User: How can an antibody grip a site where exposed hydrophobic helix surface is ringed by charges of both signs? The target is a HEAT-repeat protein from Candidatus Micrarchaeota, and the binder is an Fv.

Target sequence: MNDVIAVLIKKLSSKSVLERKEAIRGLKQHMGNSHMARLSLDYISEHDPSYTIRNLARQALPTQEKTPIWERTHVFSTEG

Starting design: VH: QVQLTESGPGLVAPSQSLSITCTVSGFYFFLLADHWVRQPPGKGLEWLVVIWQSEDKDYNSALKSRLSISKDNSKSQVFLKMNSLQTDDTAMYYCARGWALEYWGQGTTLTVSS VL: DIELTQSPATLSVTPGDSVSLSCRASQSVDDNLHWYQQKSHESPRLLIKYAGKLESGIPSRFSGSGSGTDFTLSINSVETEDFGMYFCQQGDYDSYTFGGGTKLEIK

Co-folded model of the target and the binder:
């Protein structure tokens, strides 16, 4: 499970649009059990150079929060 | 919160190499890109290089032959090396983090002088 | 390599004026254009990402517009803390380029 999520997250930095789309679809299926999957999609929805990719990530997320998740100090705990 | 801190040699002779380190702290999310940017005194910003989370790298084409970038995720550090320094490499050197360069360090000055 | 041309090089204004800063790309960058402010002796700060999206914590008097090759940063009612340098920047996966900057100074 964690290895699959790590691989998908790494593909979000691929120069291939197809690989990034595939990664977003895969991460969507893991958002319920991975806070890293959700953080990654939230970041990509705001920062991918491609409008299409930003929109795809945004559509995969529930209603967006006004403050980006990666900037809040206590949104999620890391698990050891 | 998030801090980026550059450390480097300050003064270097021509033809020598620059090595500078960016240390990132206070950040709980690591799926970003790390950049180096420089600014000669009284001049504009010049992007140098990026390293992605995948460890792919992209370089300013005019400087590519002289630049290398690497990182150590266990220490939260990003390293820049620049070879064959000349006096016009004198500048403030910044590290920045994020795909849209959202976070910046305070910079470290490099002076290249005999 | 994409060149970004900022104009004017210097813009002298009185606090309260509204101003527009221009950035023109040598080829289309779609919406991949960002704006930064740099005050004297400070690091750059991101103001606007993707042509028009205001960064968190940036005052609403800042706005951005444009797409393709022509972009504008607007400041409605300049305040004294707004004086400094403004840079546009484009970037995708292959390369990043900064414009030469516009200096906003007190008249």
């Amino acid at each position: 499970m964690n290895d699959v999520i790590a691989v998908l997250i790494k593909k979000l930095s691929s120069k291939s649009v197809l690989e990034r789309k595939e990664a977003i679809r895969g991460l969507k299926q893991h958002m319920g059990n991975s806070h890293m999957a959700r953080l990654s999609l939230d970041y990509i929805s705001e920062h991918d150079p491609s409008y299409t990719i930003r929109n795809l990530a945004r559509q995969a997320l529930p209603t967006q929060e006004k403050t980006p998740i990666w900037e809040r100090t206590h949104v999620f705990s890391t698990e050891g | 919160q998030v801090q980026l801190t550059e450390s480097g040699p300050g003064l270097v002779a021509p033809s020598q190499s620059l090595s500078i380190t960016c240390t990132v702290s206070g950040f709980y999310f690591f799926l970003l890109a790390d950049h180096w940017v420089r600014q000669p005194p009284g001049k504009g910003l010049e992007w140098l290089v990026v390293i992605w989370q995948s460890e792919d790298k992209d370089y300013n084409s005019a400087l590519k032959s002289r630049l290398s970038i690497s990182k150590d995720n266990s220490k939260s550090q990003v390293f820049l090396k620049m070879n064959s320094l000349q006096t016009d490499d004198t500048a403030m050197y910044y590290c920045a983090r994020g795909w849209a360069l959202e976070y910046w360090g305070q910079g470290t000055t490099l002076t290249v002088s005999s | 390599d994409i060149e970004l041309t900022q104009s004017p090089a210097t813009l002298s204004v009185t606090p309260g004026d509204s101003v527009s800063l221009s950035c023109r790309a040598s080829q289309s960058v779609d919406d991949n254009l960002h704006w930064y402010q740099q005050k004297s002796h400070e690091s750059p700060r991101l103001l606007i990402k993707y042509a028009g999206k205001l960064e968190s914590g940036i005052p609403s008097r800042f706005s951005g517009s444009g797409s393709g090759t022509d972009f504008t940063l607007s400041i409605n009612s300049v305040e004294t803390e707004d004086f400094g340098m403004y840079f546009c920047q484009q970037g995708d996966y292959d390369s990043y380029t900064f414009g030469g900057g516009t200096k906003l100074e007190i008249k």

Expert: It has to cover the nonpolar surface without stranding the charges. All structures and binding effects here are computed, not measured. HC and LC mark the binder's heavy and light chains, each numbered sequentially rather than by an antibody scheme. Initially, HC loops cover the helix around target Y43, while LC residues meet target K15, R20, E46 and R54.

User: HC E102 hydrogen-bonds to target Y43 and H47, LC S56 grazes target E71, and LC Y93 hydrogen-bonds to target R20 and D48. Give a verdict on HC E102D with LC S56E/Y93E: tighter, looser or the same?

Expert: Looser, as predicted, with no reliable binding pose. Shortening one hydrogen-bonding side chain and removing an aromatic ring could both contribute.

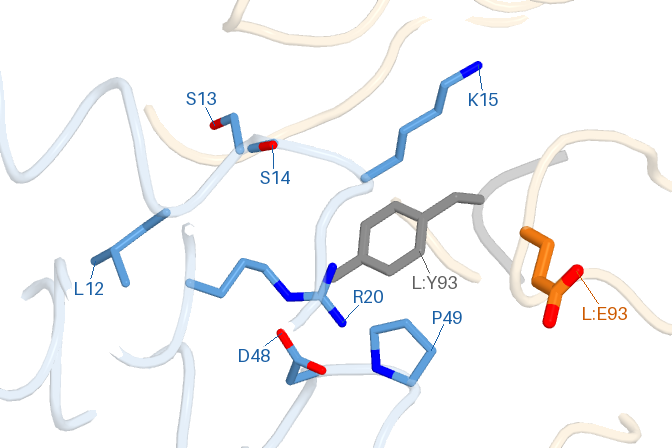
LC Y93E near target K15, R20, D48 and P49, with the old side chain gray, the new one orange and target residues blue. These views use one predicted model apiece and draw its polar contacts as dashes; the text counts only contacts that most of the models share.

User: HC Y28 brushes target R72, HC F29 packs against target M36, L39, S40, Y43 and W70, and HC W52 has no steady partner. Does HC Y28I/F29I/W52N weaken binding?

Expert: Not weaker, just about equivalent in the prediction, so the parent sequence stays. HC I29 keeps only target M36, and LC K49 loses its salt bridge to target E46. A hydrogen bond from HC N52 to the target S13 backbone may compensate.

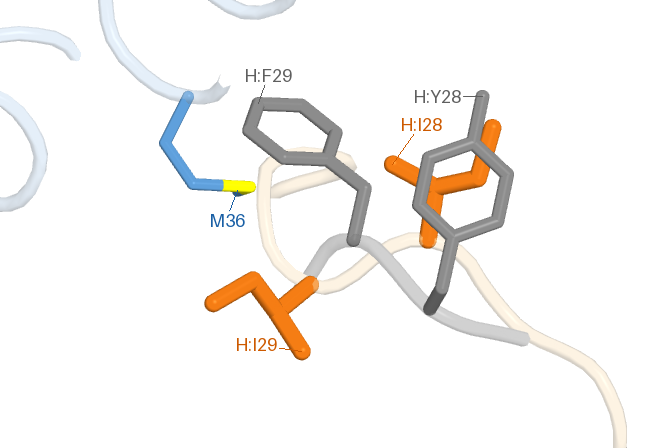
HC Y28I/F29I near target M36, with the old binder laid onto the new pose.

User: HC L32 rests on target Y43, HC Y103 skims target W70 and E71, and LC N32 meets target P49. Label HC L32Y/Y103F with LC N32Y: beneficial, detrimental or neutral?

Expert: Detrimental, by prediction. The complex cannot be placed confidently; perhaps the two new tyrosines crowd the interface.

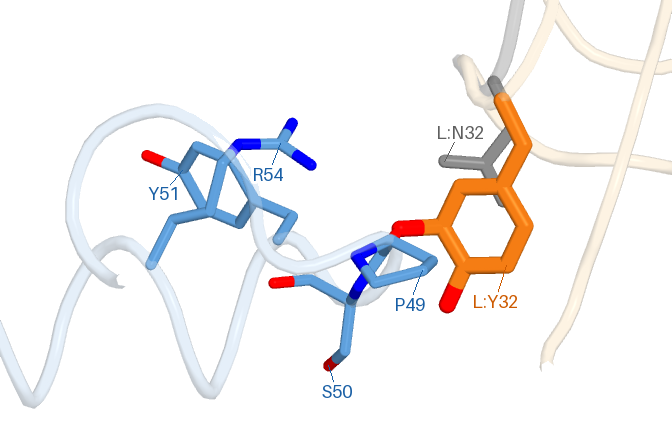
LC N32Y beside target P49, Y51 and R54.

User: HC L31, in the first heavy-chain loop, touches target I9 and S40. What is the verdict on HC L31S?

Expert: Predicted looser, without a dependable pose. Small, polar serine probably cannot replace leucine's hydrophobic packing across these helices.

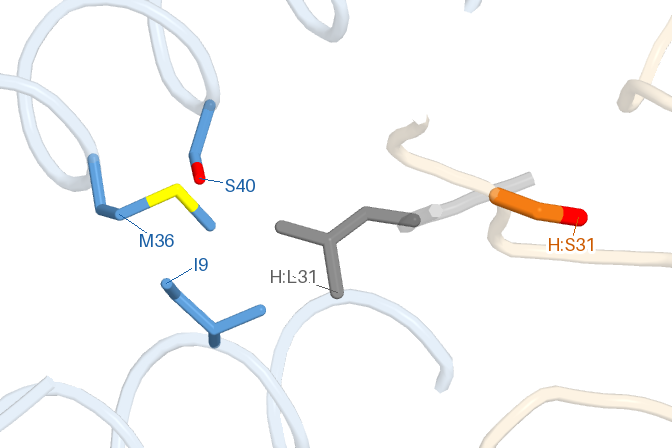
HC L31S near target I9, M36 and S40.

User: HC W99, in the third heavy-chain loop, contacts target S13, Y43, I44, H47, D48 and P49. Is HC W99T a weaker binder?

Expert: Yes, it is expected to be weaker, and no convincing pose emerges. Threonine is probably too small to span the surface the ring covers.

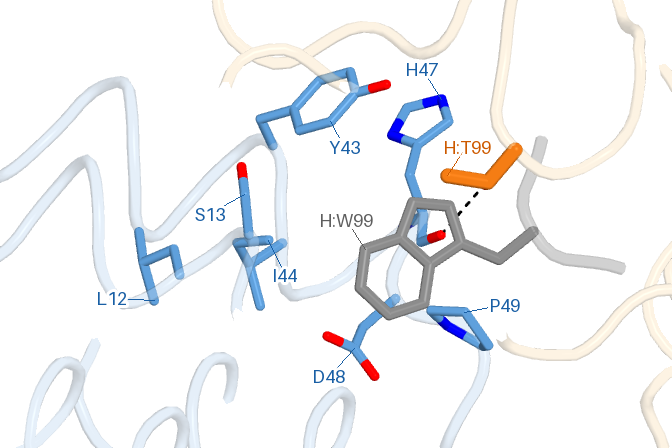
HC W99T among target Y43, I44, H47 and P49.

User: HC Y28 grazes target R72, while LC D31 and K49 form salt bridges with target R54 and E46, respectively. Which label fits HC Y28Q with LC D31E/K49R?

Expert: Detrimental, as computed, with the pose left uncertain. Both charges survive, so altered reach might matter, but so might the lost tyrosine.

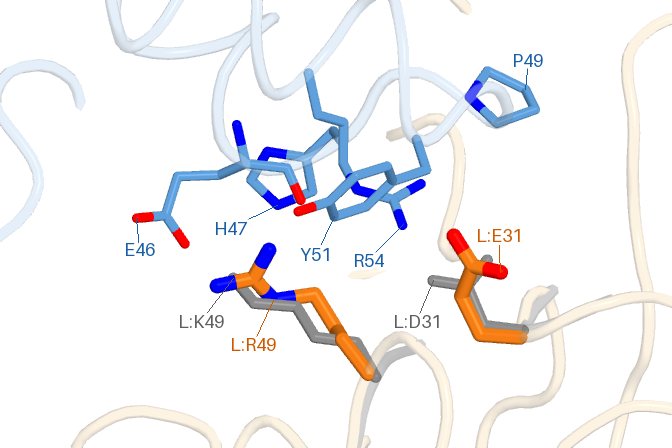
LC D31E/K49R near target E46, H47 and R54, with the mutant laid onto the earlier pose.

User: HC D58, in the second heavy-chain loop, forms a salt bridge with target K15. Is HC D58S tighter, looser or the same?

Expert: Tighter in the prediction, and it becomes the parent sequence. The serine only brushes target K15, HC W99 gains target L12, and LC K49 loses its bridge to target E46. These contacts do not clearly explain the gain; possibly LC D94, which also pairs with target K15, makes a second acid unnecessary.

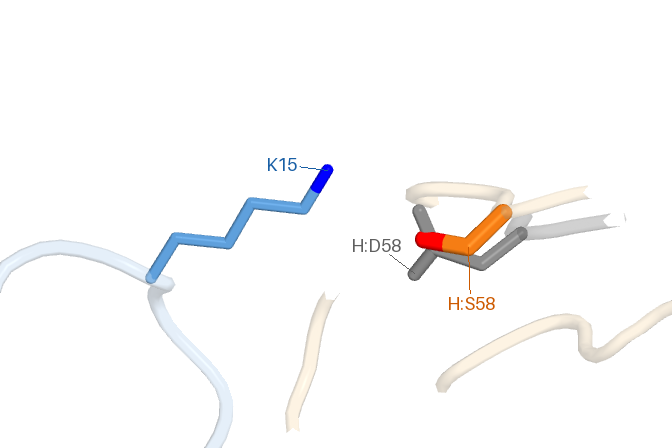
HC D58S beside target K15.

User: Here HC F29 touches target M36, the HC S54 backbone hydrogen-bonds to target S13, and HC A100 hardly reaches target H47. Does HC F29L/S54N/A100L weaken binding?

Expert: Not weaker; predicted stronger, in fact, and all three edits carry forward. HC L29 meets target Y43, HC N54 hydrogen-bonds to the target S13 backbone, and HC L100 lies against target H47. LC K49 regains target E46 but loses its hydrogen bond to target H47. Fuller coverage of that histidine may help, though no edit is isolated.

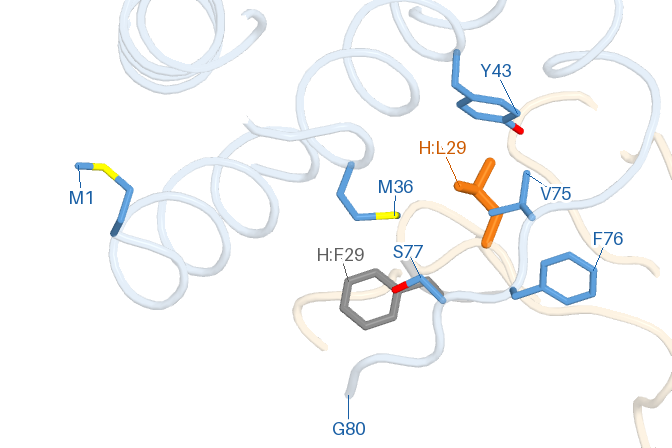
HC F29L near target M36, Y43 and F76.

User: HC L31 now nestles among target I9, L12, S40, Y43 and I44. Choose a label for HC L31D.

Expert: Detrimental, the prediction says. Aspartate holds no steady contact, and neighbouring HC contacts rearrange. Burying a charge in this largely nonpolar patch is probably costly; together with the serine mutant, this suggests the position needs a hydrophobic side chain.

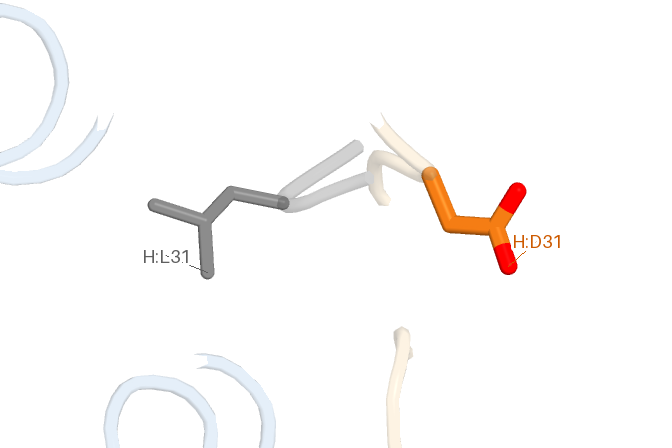
HC L31D, with the old binder laid onto the new pose and no target residue close enough to draw.

User: HC Q53 skims target K10 and S13, HC W99 spans the patch from target L12 to P49, and LC Y93 contacts target K15, R20, D48 and P49. Your verdict on HC Q53L/W99F with LC Y93M?

Expert: Far tighter, as modelled, making this the parent sequence. HC L53 packs against target I9. HC F99 keeps target Y43, I44, H47, D48 and P49, plus its backbone hydrogen bond to that tyrosine. LC M93 touches target S13, R20 and P49, and HC S58 gains a hydrogen bond to target K15. Better nonpolar fit is plausible, since phenylalanine retains a ring where threonine does not, but the credit cannot be divided.

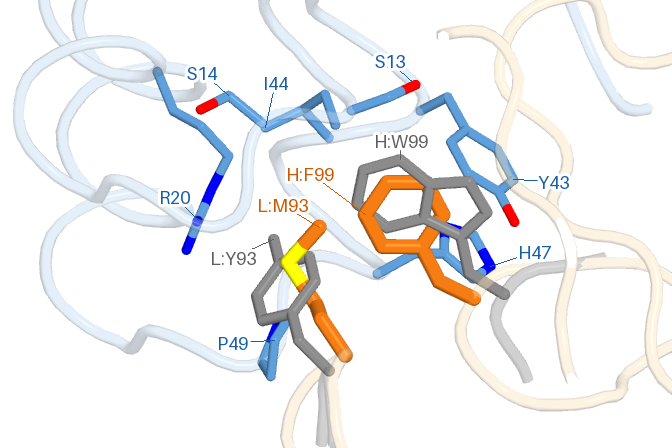
HC W99F and LC Y93M near target S13, R20, Y43, H47 and P49.

User: HC W52 now leans on target S13. Does HC W52F make a weaker binder?

Expert: No, a stronger one by prediction, and the edit is kept. The phenylalanine packs against target K15, which also gains contact with LC M93 and a hydrogen bond from the HC K57 backbone. The smaller ring may let the binder settle around that lysine.

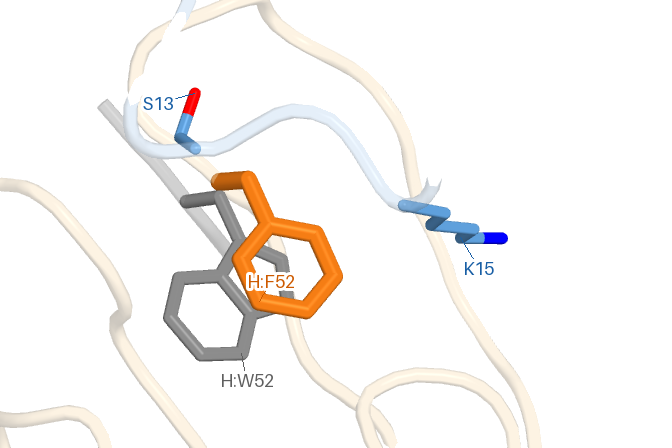
HC W52F beside target S13 and K15.

User: HC L29 covers target M36 and L39, HC L32 target Y43, and HC L100 target H47. Is HC L29K/L32G/L100P beneficial, detrimental or neutral?

Expert: Strongly detrimental in the prediction. None of the replacements holds a steady contact, and HC F99 loses its packing against target Y43, I44 and D48. Removing three leucines probably dismantles the hydrophobic core, and proline may also distort its loop.

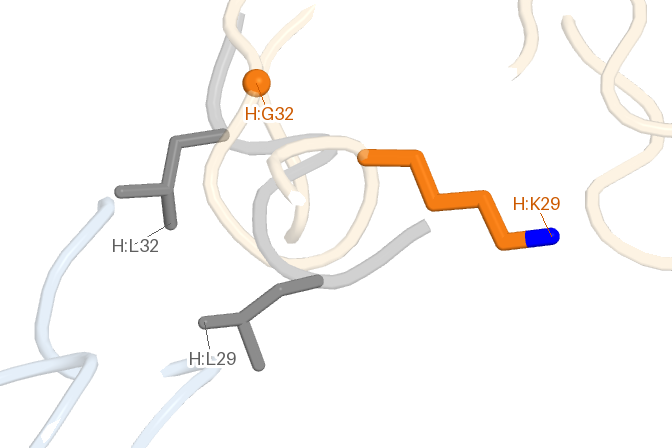
HC L29K/L32G, with the old binder laid onto the new pose and no target residue near enough to draw.

User: HC L32 sits against target Y43. What is the verdict on HC L32P alone?

Expert: About the same predicted binding, so it is not adopted. Proline touches target S13 and Y43, although HC F99 stops packing against that tyrosine. A compact nonpolar ring apparently can stand in for leucine here.

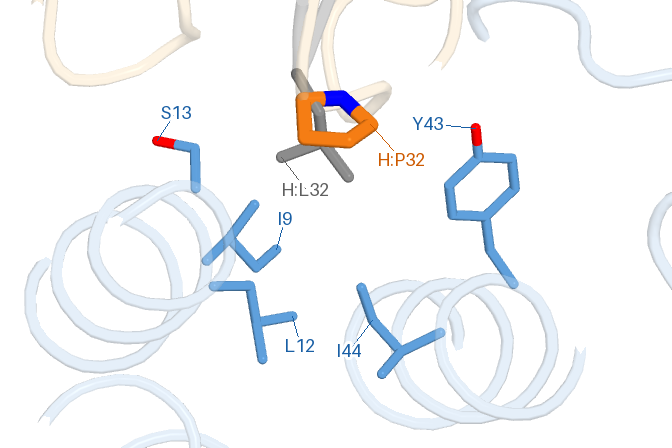
HC L32P near target S13, Y43 and I44.

User: HC F52 touches target K15, and HC L53 target I9 and K10. LC Y50 hydrogen-bonds to the backbone of target H47 and D48 and meets target R54. Is binding weaker with HC F52Y/L53R and LC Y50L?

Expert: Roughly equivalent, as computed, and the parent sequence stands. HC Y52 contacts target S13 and K15, HC R53 keeps both partners, and LC L50 retains only target R54. Preserved packing may cushion the lost hydrogen bonds.

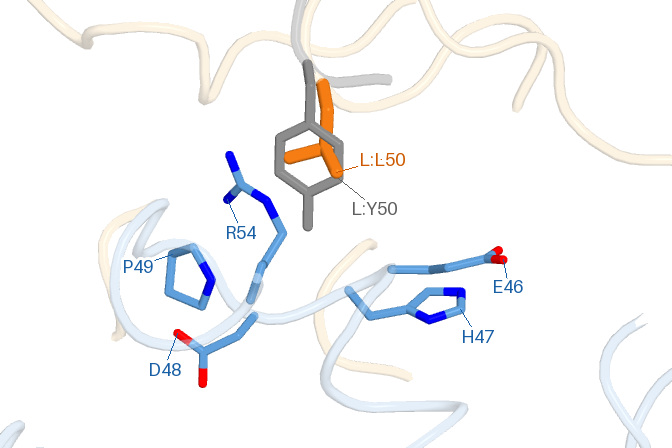
LC Y50L near target H47, D48 and R54.

User: HC L29 contacts target M36 and L39, LC M93 meets target S13, K15 and P49, and LC D94 pairs with target K15. How would you label HC L29F with LC M93Y/D94G?

Expert: Detrimental to predicted binding. Both rings make broader contacts, but target K15 loses its salt bridge and its hydrogen bond to HC S58. Leaving that charge unpaired may outweigh the packing, though the glycine is never tested alone.

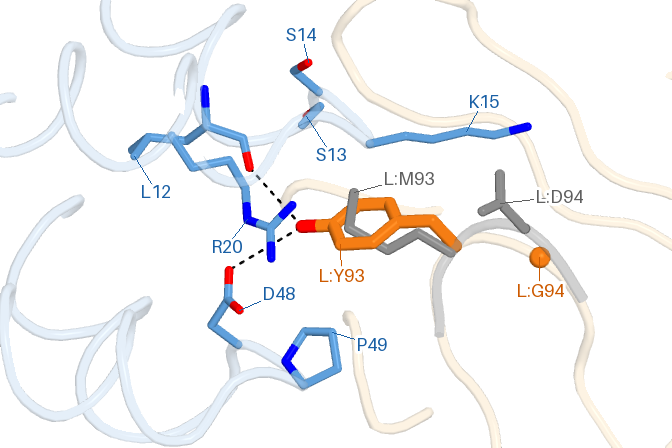
LC M93Y/D94G near target S13, K15, R20 and P49.

User: HC L29 still covers target M36 and L39, HC Y103 has no steady partner, and LC Y50 engages target H47, D48 and R54. Tighter, looser or the same for HC L29F/Y103S with LC Y50K?

Expert: About the same in the prediction, so nothing carries forward. HC F29 shifts to target S77, and HC S103 stays unengaged. LC K50 forms a salt bridge with target E46 and hydrogen-bonds to its backbone, perhaps replacing what tyrosine supplies.

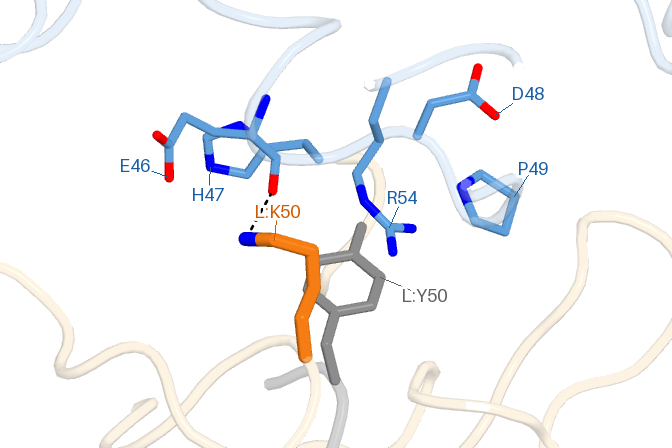
LC Y50K near target E46, H47 and R54.

User: Which design comes out best overall?

Expert: The one carrying HC F29L/W52F/Q53L/S54N/D58S/W99F/A100L and LC Y93M. It has a confidently modelled interface and is predicted to bind far better than the start.

Final design: VH: QVQLTESGPGLVAPSQSLSITCTVSGFYLFLLADHWVRQPPGKGLEWLVVIFLNEDKSYNSALKSRLSISKDNSKSQVFLKMNSLQTDDTAMYYCARGFLLEYWGQGTTLTVSS VL: DIELTQSPATLSVTPGDSVSLSCRASQSVDDNLHWYQQKSHESPRLLIKYAGKLESGIPSRFSGSGSGTDFTLSINSVETEDFGMYFCQQGDMDSYTFGGGTKLEIK

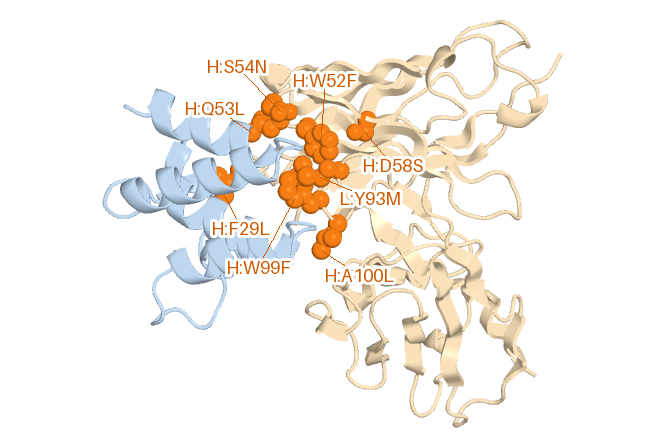
The whole final complex, with the target pale blue, the binder pale orange and side chains that differ from the start as orange spheres.

User: What does this target want from a binder?

Expert: The predictions favor a hydrophobic centre: an aromatic ring at HC 99 over target Y43, I44 and H47, supported by nonpolar side chains at HC 29, 30, 32, 53 and 100. They also favor leucine over serine or aspartate at HC 31, although it has no steady contact in the final model.

Around target K15, they favor phenylalanine at HC 52 and serine at HC 58, with methionine at LC 93 and an acid at LC 94 supported only by combined edits. At the rim, the best design keeps hydrogen bonds from HC N54 and E102 and LC Y50, and pairs LC D31 and K49 with target R54 and E46. The predictions argue against small polar or charged replacements in the hydrophobic centre, stripping several leucines at once, and leaving target K15 without an acidic partner.